User: What surface does this nanobody cover on its target, a bacterial tRNA-binding protein?

Target: MELIDFDTFLKVDMRIGQVIRAESFPEARRPAIKLWIQFGDGIGLKQSSAQITEYYSPENLLGKKVVAVVNLKPLKVASFKSEVLILGVQTLNGITLLATDKETSIGKRVH

Starting nanobody: QVQLQESGGGLVQAGGSLRLSCAASGNEESLEIMGWYRQAPGKEREFVAAIFSDGFAYYADSVKGRFTISRDNAKNTVYLQMNSLKPEDTAVYYCASLSSNYWGQGTQVTVSS

Folding the sequences together gives this model.
């Protein structure tokens, strides 16, 4: 296991966002969901494509608070710009998303 | 460049209604997703509602059922109809382009008991 300095950890900007819209993504090569996620007035609204269709649907994602890396270079999936990486853990039945244990405001940084 | 101008703020009694307007200018992409935020004294700015160009709308839980966001794409205008107002709704209300992260100047809404 390679160790990193604390300064390296600080370079990864992870924030709490809230899903304000979610849609099926049939144009994607692998099953995915399109997400519009609000991160507050500093970061704003960001888009993400996430391969989370085993546990989640557009309907049950609406309003969900998520943990995402917000400072990755964007990429395109088909014609959709994916700007942030929503954090989750692979299980035998699909990806389960990270969440805060207690309530928190939108836009808070994970540290 | 996006320009946003709010209007319609003012003083209203609890239980009353108020309608905010936001005149917007910009290209179609920059105005795709529009919304309202608010900031009460000593509090962080909070999300109120958003509306997409196709009419899909999403509301914060604190205003759901009382507030209605709408838009007129031909006029590039966004509205916030606020009903059953409470003193807790007192804040500066900001029109925003969520798709371009641009903000208006804000309009004061004061709800007296």
């Amino acid at each position: 296991m390679e160790l990193i300095d604390f300064d390296t950890f600080l370079k990864v900007d992870m924030r709490i966002g809230q899903v304000i819209r979610a849609e099926s993504f049939p144009e994607a090569r692998r099953p995915a969901i399109k997400l519009w996620i609000q991160f507050g007035d500093g970061i704003g609204l960001k888009q993400s494509s996430a391969q989370i269709t085993e546990y989640y649907s557009p309907e049950n994602l609406l309003g969900k608070k998520v943990v995402a890396v917000v400072n990755l270079k964007p990429l395109k999936v088909a014609s959709f710009k994916s700007e942030v990486l929503i954090l989750g853990v692979q299980t035998l039945n699909g990806i389960t998303l990270l969440a805060t244990d207690k309530e928190t405001s939108i836009g808070k940084r994970v540290h | 460049q996006v320009q946003l101008q709010e209007s319609g703020g003012g003083l209203v009694q609890a239980g009353g209604s108020l309608r905010l307007s936001c005149a917007a200018s910009g290209n179609e992409e920059s105005l795709e997703i529009m919304g309202w935020y608010r900031q009460a004294p000593g509090k962080e700015r909070e999300f109120v509602a958003a509306i997409f160009s196709d009419g899909f709308a999403y509301y914060a839980d604190s205003v759901k059922g009382r507030f209605t966001i709408s838009r007129d794409n031909a006029k590039n205008t966004v509205y916030l109809q606020m009903n059953s107002l409470k003193p807790e709704d007192t804040a500066v209300y900001y029109c925003a382009s969520l798709s371009s992260n641009y903000w208006g100047q804000g309009t004061q809404v004061t709800v007296s008991s």

Model: It covers strands bearing the target's Ile20, Arg21, Trp36 and Leu45, and neighbouring loops containing Asp41 and Leu62. Numbering is sequential along each chain, rather than by an antibody scheme. All structures and outcomes here are computed predictions, not measurements.

User: The starting design is our first reference. Its Phe52, in CDR2, rests against target Ile20, Arg21 and Trp36. Is Phe52Ile harmful or helpful?

Model: Very harmful, by prediction. No reliable bound arrangement emerges, perhaps because a branched chain cannot replace the flat ring.

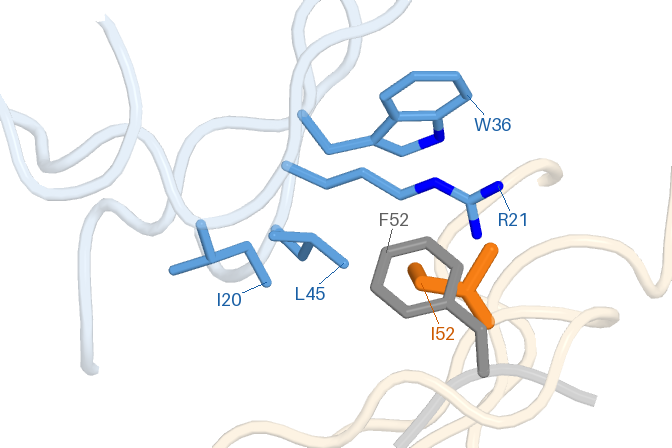
Phe52Ile beside target Ile20, Arg21 and Trp36, with the old side chain gray, the new one orange and target residues blue. Only one of the repeated predictions is pictured each time, with dashes for its possible hydrogen bonds; the text counts only contacts that most of the models share.

User: Tyr58, also in CDR2, touches target Ile20, Leu62 and Gly63. What happens to binding with Tyr58Met?

Model: It likely falls sharply. The nanobody's placement becomes uncertain; flexible methionine may cover this patch less well than a ring.

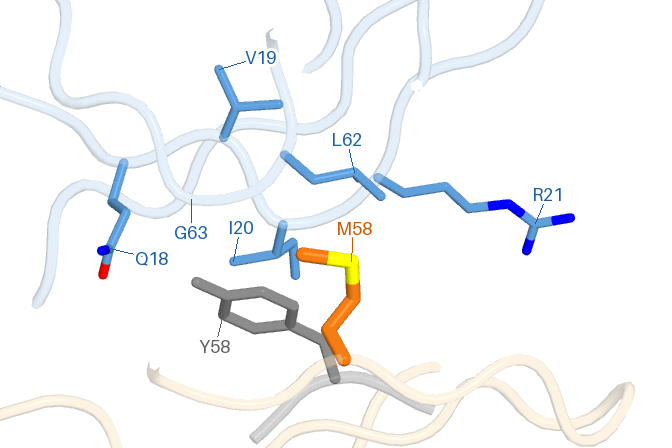
Tyr58Met near target Ile20, Leu62 and Gly63.

User: Phe56 in CDR2 lies against target Arg21. Is Phe56Trp+Tyr58Phe a stronger binder than the reference?

Model: Yes, predicted to be much stronger, and it becomes the reference. Trp56 keeps the Arg21 contact, reaches target Leu62 and hydrogen-bonds to the backbone of Ile20. Phe58 keeps tyrosine's partners and adds target Gln18, while binder Tyr37 loses its packing with target Gln38. Tryptophan's larger ring and NH donor plausibly help, but the two replacements share the credit.

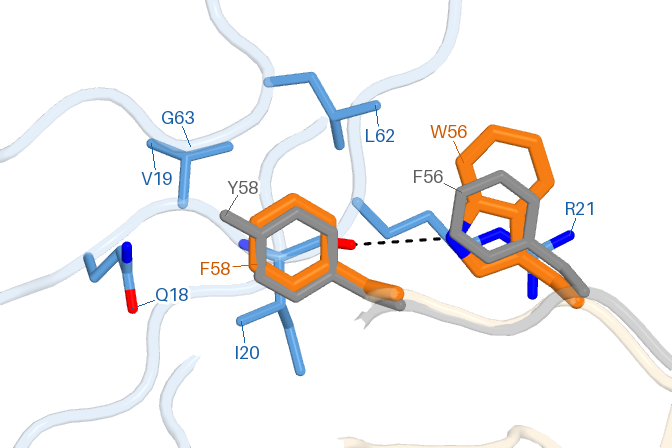
Phe56Trp+Tyr58Phe near target Gln18, Ile20, Arg21 and Leu62.

User: Asn101 in CDR3 hydrogen-bonds to the backbone of target Gly42. Does Asn101Thr hurt or help?

Model: It is predicted to hurt. Threonine only grazes target Gly42, Ile43 and Gly44, and is probably too short to keep the bond.

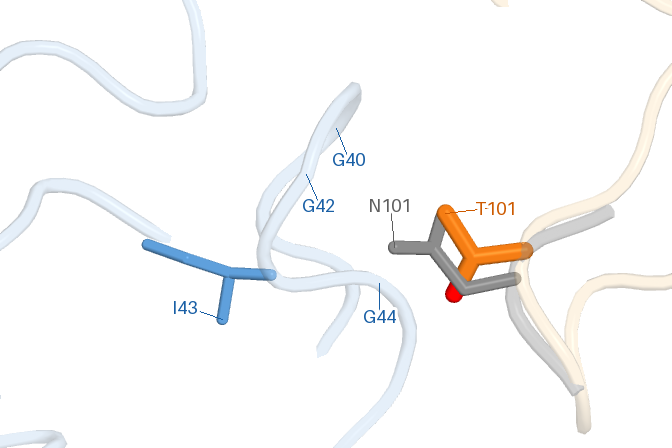
Asn101Thr beside target Gly42, Ile43 and Gly44.

User: How does binding respond to Phe52Ser, at the ring facing target Ile20, Arg21 and Trp36?

Model: It likely drops steeply. The complex cannot be modelled reliably, and small, polar serine presumably leaves that surface uncovered.

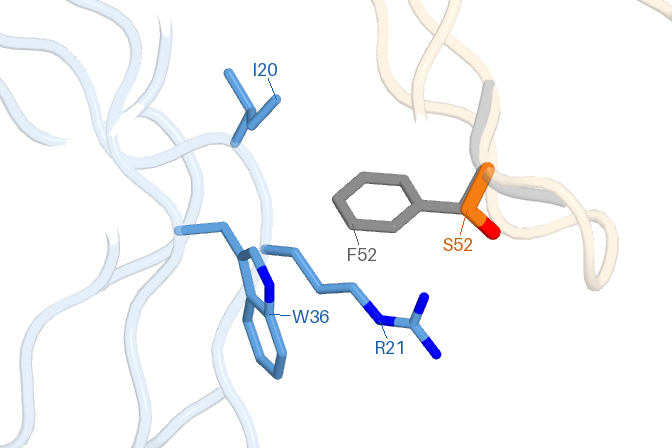
Phe52Ser, overlaid on the reference pose, near target Ile20, Arg21 and Trp36.

User: Ala50 in CDR2 just brushes target Ile20. Does Ala50Ile+Phe52Trp bind more strongly than the reference?

Model: No, it is predicted to be far weaker. Ile50 meets Ile20 and Trp52 adds target Leu45 to phenylalanine's contacts, but binder Asn101 loses its backbone bond. The combined bulk may shift the nanobody.

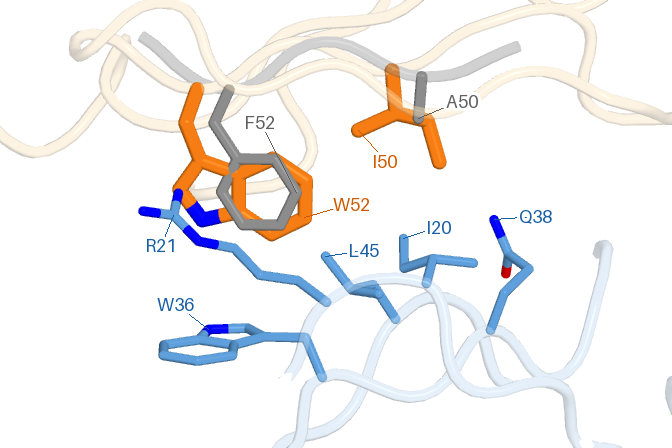
Ala50Ile+Phe52Trp near target Ile20, Trp36 and Leu45.

User: Phe58 touches target Gln18, Ile20, Leu62 and Gly63. Is Phe52Arg+Phe58Tyr harmful or helpful?

Model: Strongly harmful in the prediction, with no dependable complex. The starting design accommodates Tyr58, so suspicion falls on Arg52, a positive charge near target Arg21.

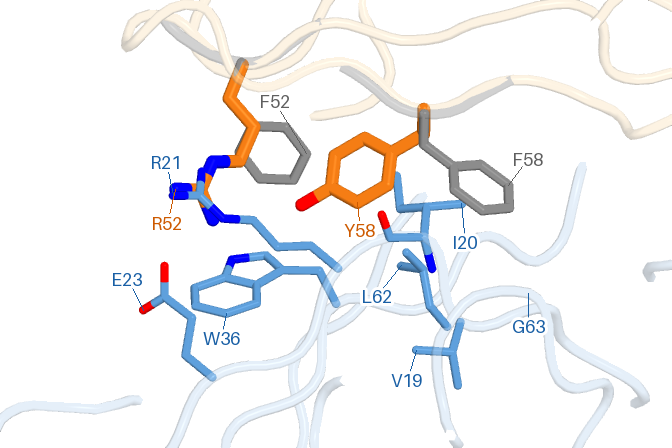
Phe52Arg+Phe58Tyr, overlaid on the reference pose, near target Ile20, Arg21 and Leu62.

User: Both of those rings contact target Ile20. What happens with Phe52Leu+Phe58Trp?

Model: Binding likely falls greatly, and the docking is unresolved. Both positions stay hydrophobic, so shape may matter, though either replacement could be responsible.

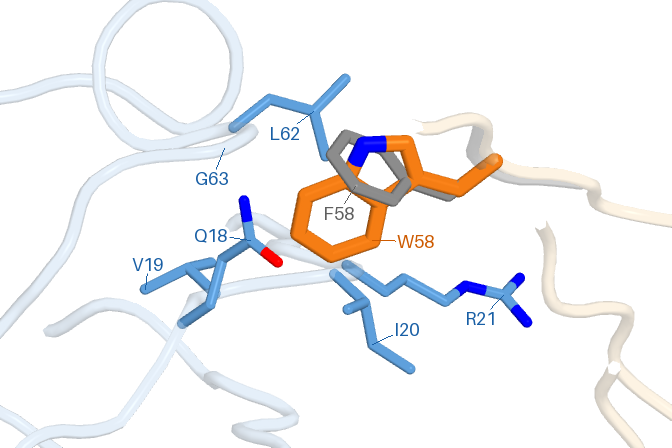
Phe58Trp, overlaid on the reference pose, near target Ile20, Leu62 and Gly63.

User: Is Phe58Leu alone, at the ring beside target Leu62 and Gly63, stronger than the reference?

Model: No, much weaker by prediction, without a trustworthy placement. Together with methionine, this suggests the patch needs an aromatic face.

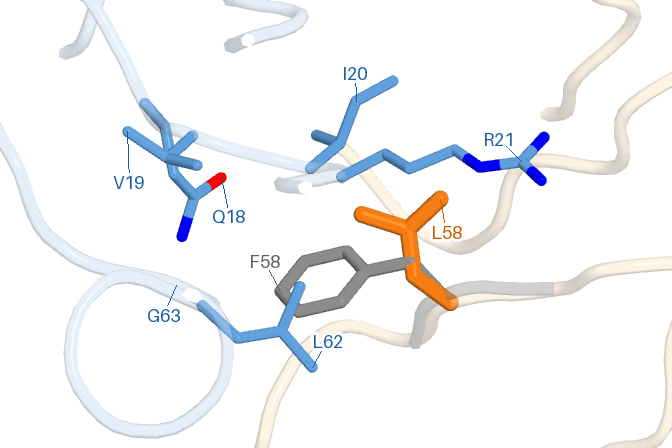
Phe58Leu, overlaid on the reference pose, near target Ile20, Leu62 and Gly63.

User: Does Phe52Leu+Asn101His, changing the contacts with target Trp36 and Gly42, hurt or help?

Model: It is expected to hurt badly. No convincing complex forms. Losing the ring could suffice, so histidine's own effect is unknown.

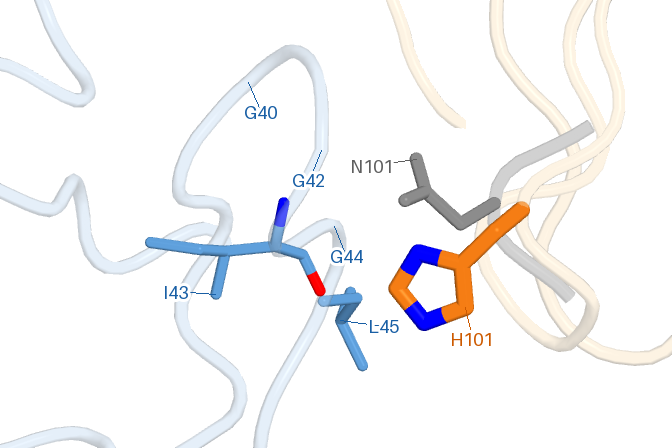
Asn101His, overlaid on the reference pose, near target Gly42 and Gly44.

User: Leu98 in CDR3 sits against target Leu45. What does Leu98Asp do to binding?

Model: It likely lowers it greatly. Asp98 still touches Leu45 and binder Tyr37 gains target Gly40, but binder Asn101 loses its backbone bond. A carboxylate probably sheds water at a cost that leucine cannot repay.

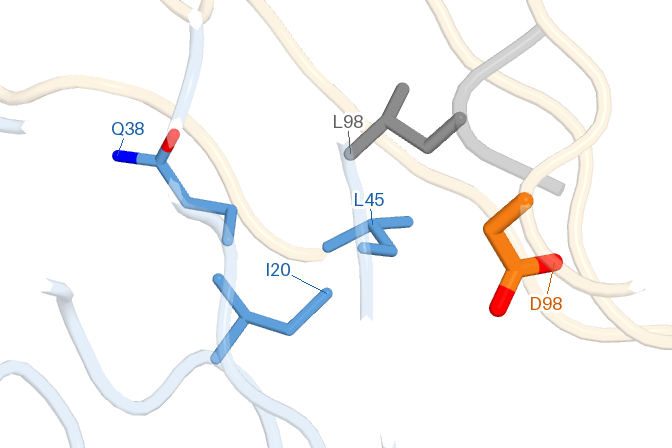
Leu98Asp near target Ile20, Gln38 and Leu45.

User: Ile33 in CDR1 also contacts target Leu45, and Asp54 in CDR2 forms a salt bridge with target Arg21. Is Ile33Tyr+Asp54Ile stronger than the reference?

Model: No, predicted far weaker, with its position uncertain. Crowding by tyrosine, the lost charge pair or both could explain it.

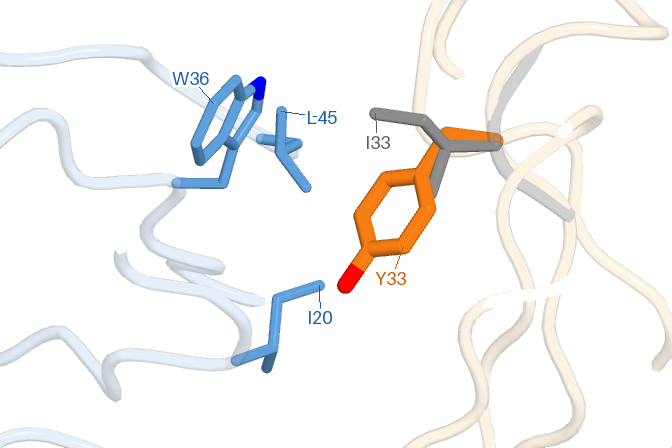
Ile33Tyr, overlaid on the reference pose, near target Ile20, Trp36 and Leu45.

User: Trp56 and Asn101 each hydrogen-bond to the target's backbone. Is Trp56Asp+Asn101Tyr harmful or helpful?

Model: Very harmful, as modelled, leaving no reliable arrangement. Both bonds are probably at risk, but their shares cannot be separated.

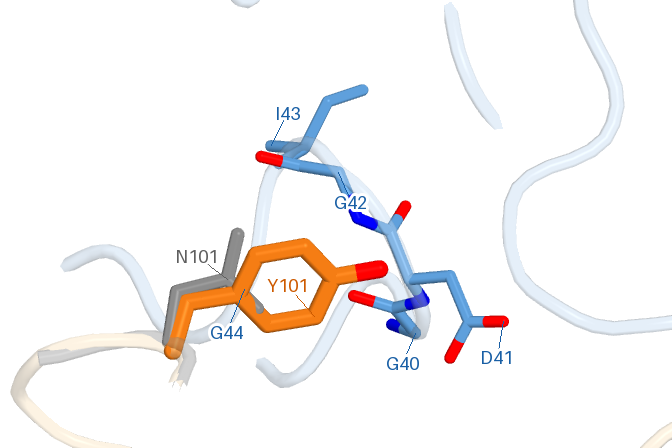
Asn101Tyr, overlaid on the reference pose, near target Asp41, Gly42 and Gly44.

User: What happens when Leu98Tyr replaces the leucine facing target Leu45?

Model: Binding likely declines sharply. Tyr98 keeps that contact and binder Tyr37 gains one with target Asp41, so the contacts do not explain the decline.

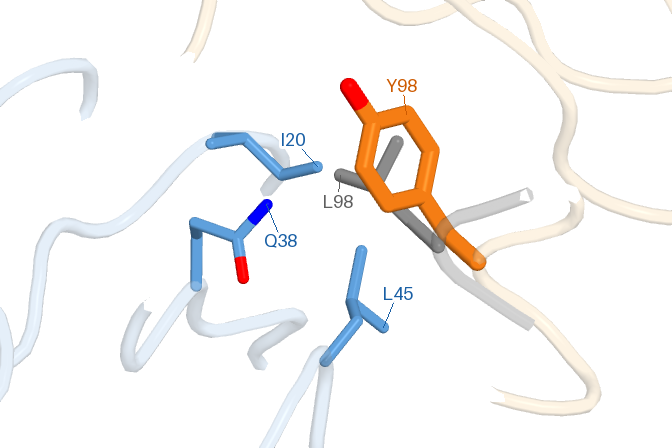
Leu98Tyr near target Ile20, Gln38 and Leu45.

User: Does Phe52Ser+Phe58Leu, replacing two rings that touch target Ile20, outperform the reference?

Model: No, predicted binding is far weaker and the docking unsettled. Each replacement does this alone, presumably by removing aromatic cover.

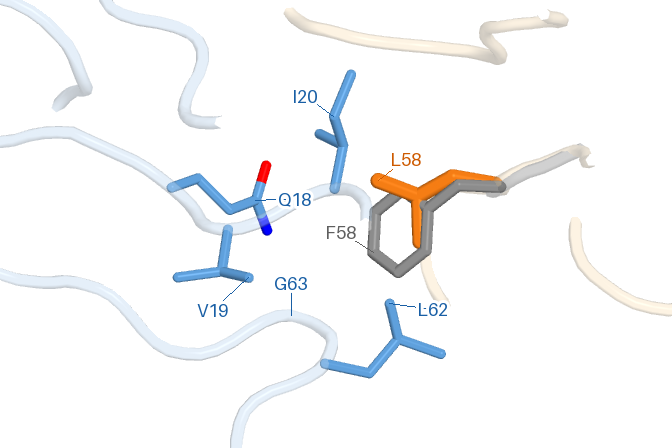
Phe58Leu, overlaid on the reference pose, near target Ile20, Leu62 and Gly63.

User: Does Phe52Arg+Asn101Asp, at the positions meeting target Arg21 and Gly42, hurt or help?

Model: It is predicted to hurt severely, with no credible placement. Arginine may repel Arg21, and aspartate lacks asparagine's hydrogen-bond donor; either could matter.

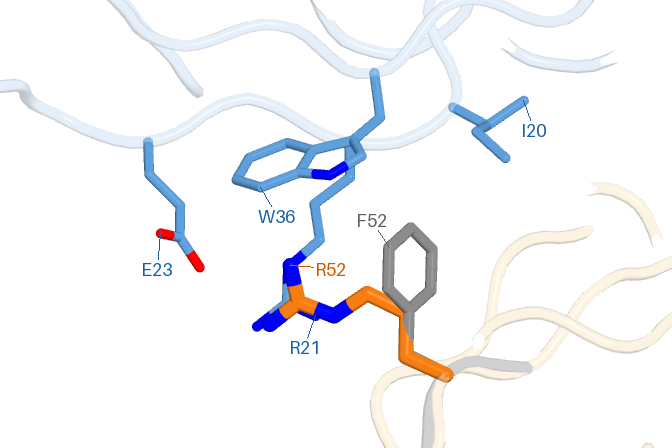
Phe52Arg, overlaid on the reference pose, near target Arg21, Glu23 and Trp36.

User: What happens with Ile33Val, where isoleucine touches target Leu45?

Model: Binding likely goes up, and this mutant becomes the reference. Valine keeps the contact, and binder Leu98 gains a backbone-to-backbone hydrogen bond with Leu45. One fewer carbon may let the chains settle closer.

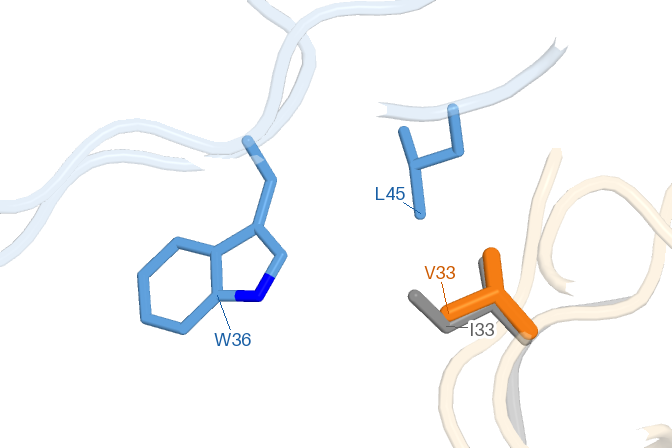
Ile33Val near target Trp36 and Leu45.

User: Val33 meets target Leu45, while Trp56 meets target Ile20, Arg21 and Leu62. Is Val33Ile+Trp56Asn stronger than this reference?

Model: No, predicted much weaker, with no dependable complex. The previous reference docks with Ile33, which points to asparagine, probably too small to stand in for tryptophan.

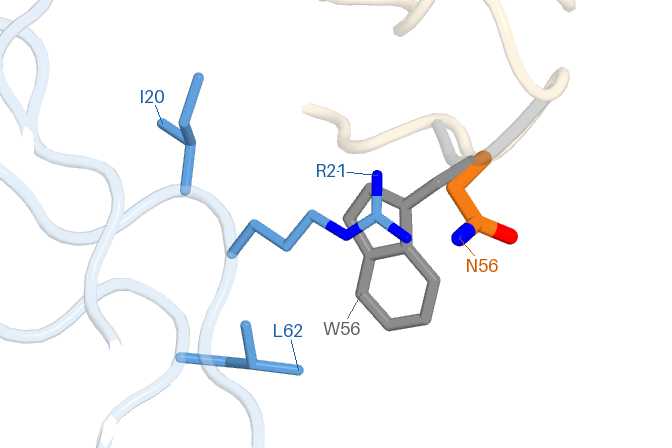
Trp56Asn, overlaid on the reference pose, near target Ile20, Arg21 and Leu62.

User: Phe52 and Trp56 both lie against target Arg21. Is Phe52Arg+Trp56Tyr harmful or helpful?

Model: Very harmful in the prediction, and the binding mode is unclear. Every Arg52 mutant behaves this way, so little can be inferred about Tyr56.

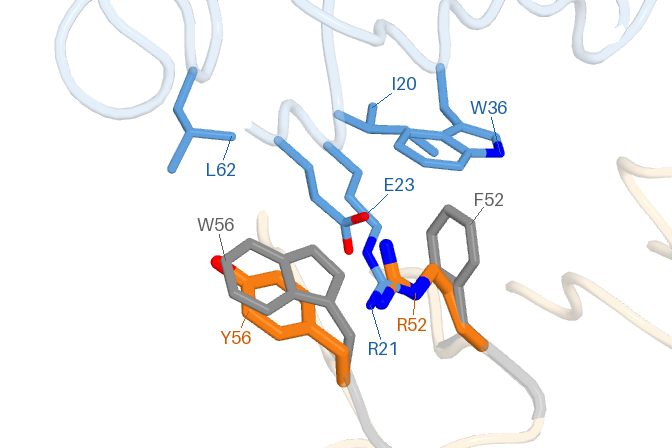
Phe52Arg+Trp56Tyr, overlaid on the reference pose, near target Ile20, Arg21 and Trp36.

User: Which design is best overall, and what does this target want?

Model: The best carries Ile33Val+Phe56Trp+Tyr58Phe. It is predicted to bind far better than the start, with a confidently modelled interface.

Final nanobody: QVQLQESGGGLVQAGGSLRLSCAASGNEESLEVMGWYRQAPGKEREFVAAIFSDGWAFYADSVKGRFTISRDNAKNTVYLQMNSLKPEDTAVYYCASLSSNYWGQGTQVTVSS

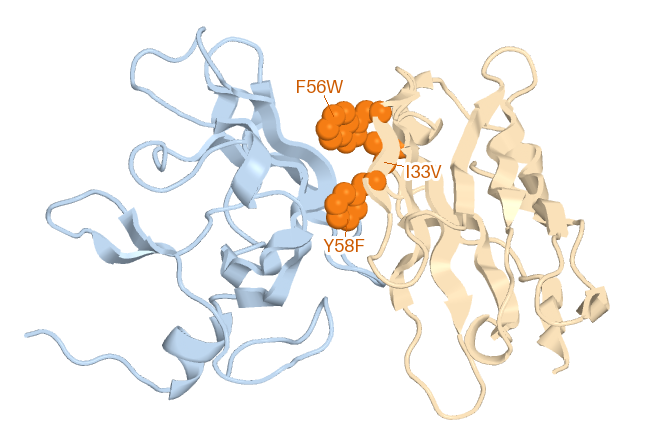
The final complex, with the target pale blue, the binder pale orange and side chains differing from the start as orange spheres.

The predictions favor an aromatic CDR2 cluster over target Ile20, Arg21, Trp36 and Leu62: Phe52, Trp56 with its backbone hydrogen bond, and Phe58. At target Leu45 they favor modest aliphatic side chains, the binder's Val33 and Leu98, and at the Gly42 backbone, the amide of binder Asn101.

Salt bridges join binder Asp54, Glu44 and Arg45 to target Arg21, Lys108 and Asp41 respectively, though none is tested alone. The predictions argue against non-aromatic residues at binder positions 52 and 58, asparagine at 56, aspartate or tyrosine at 98, threonine at 101, and enlarging 50 and 52 together.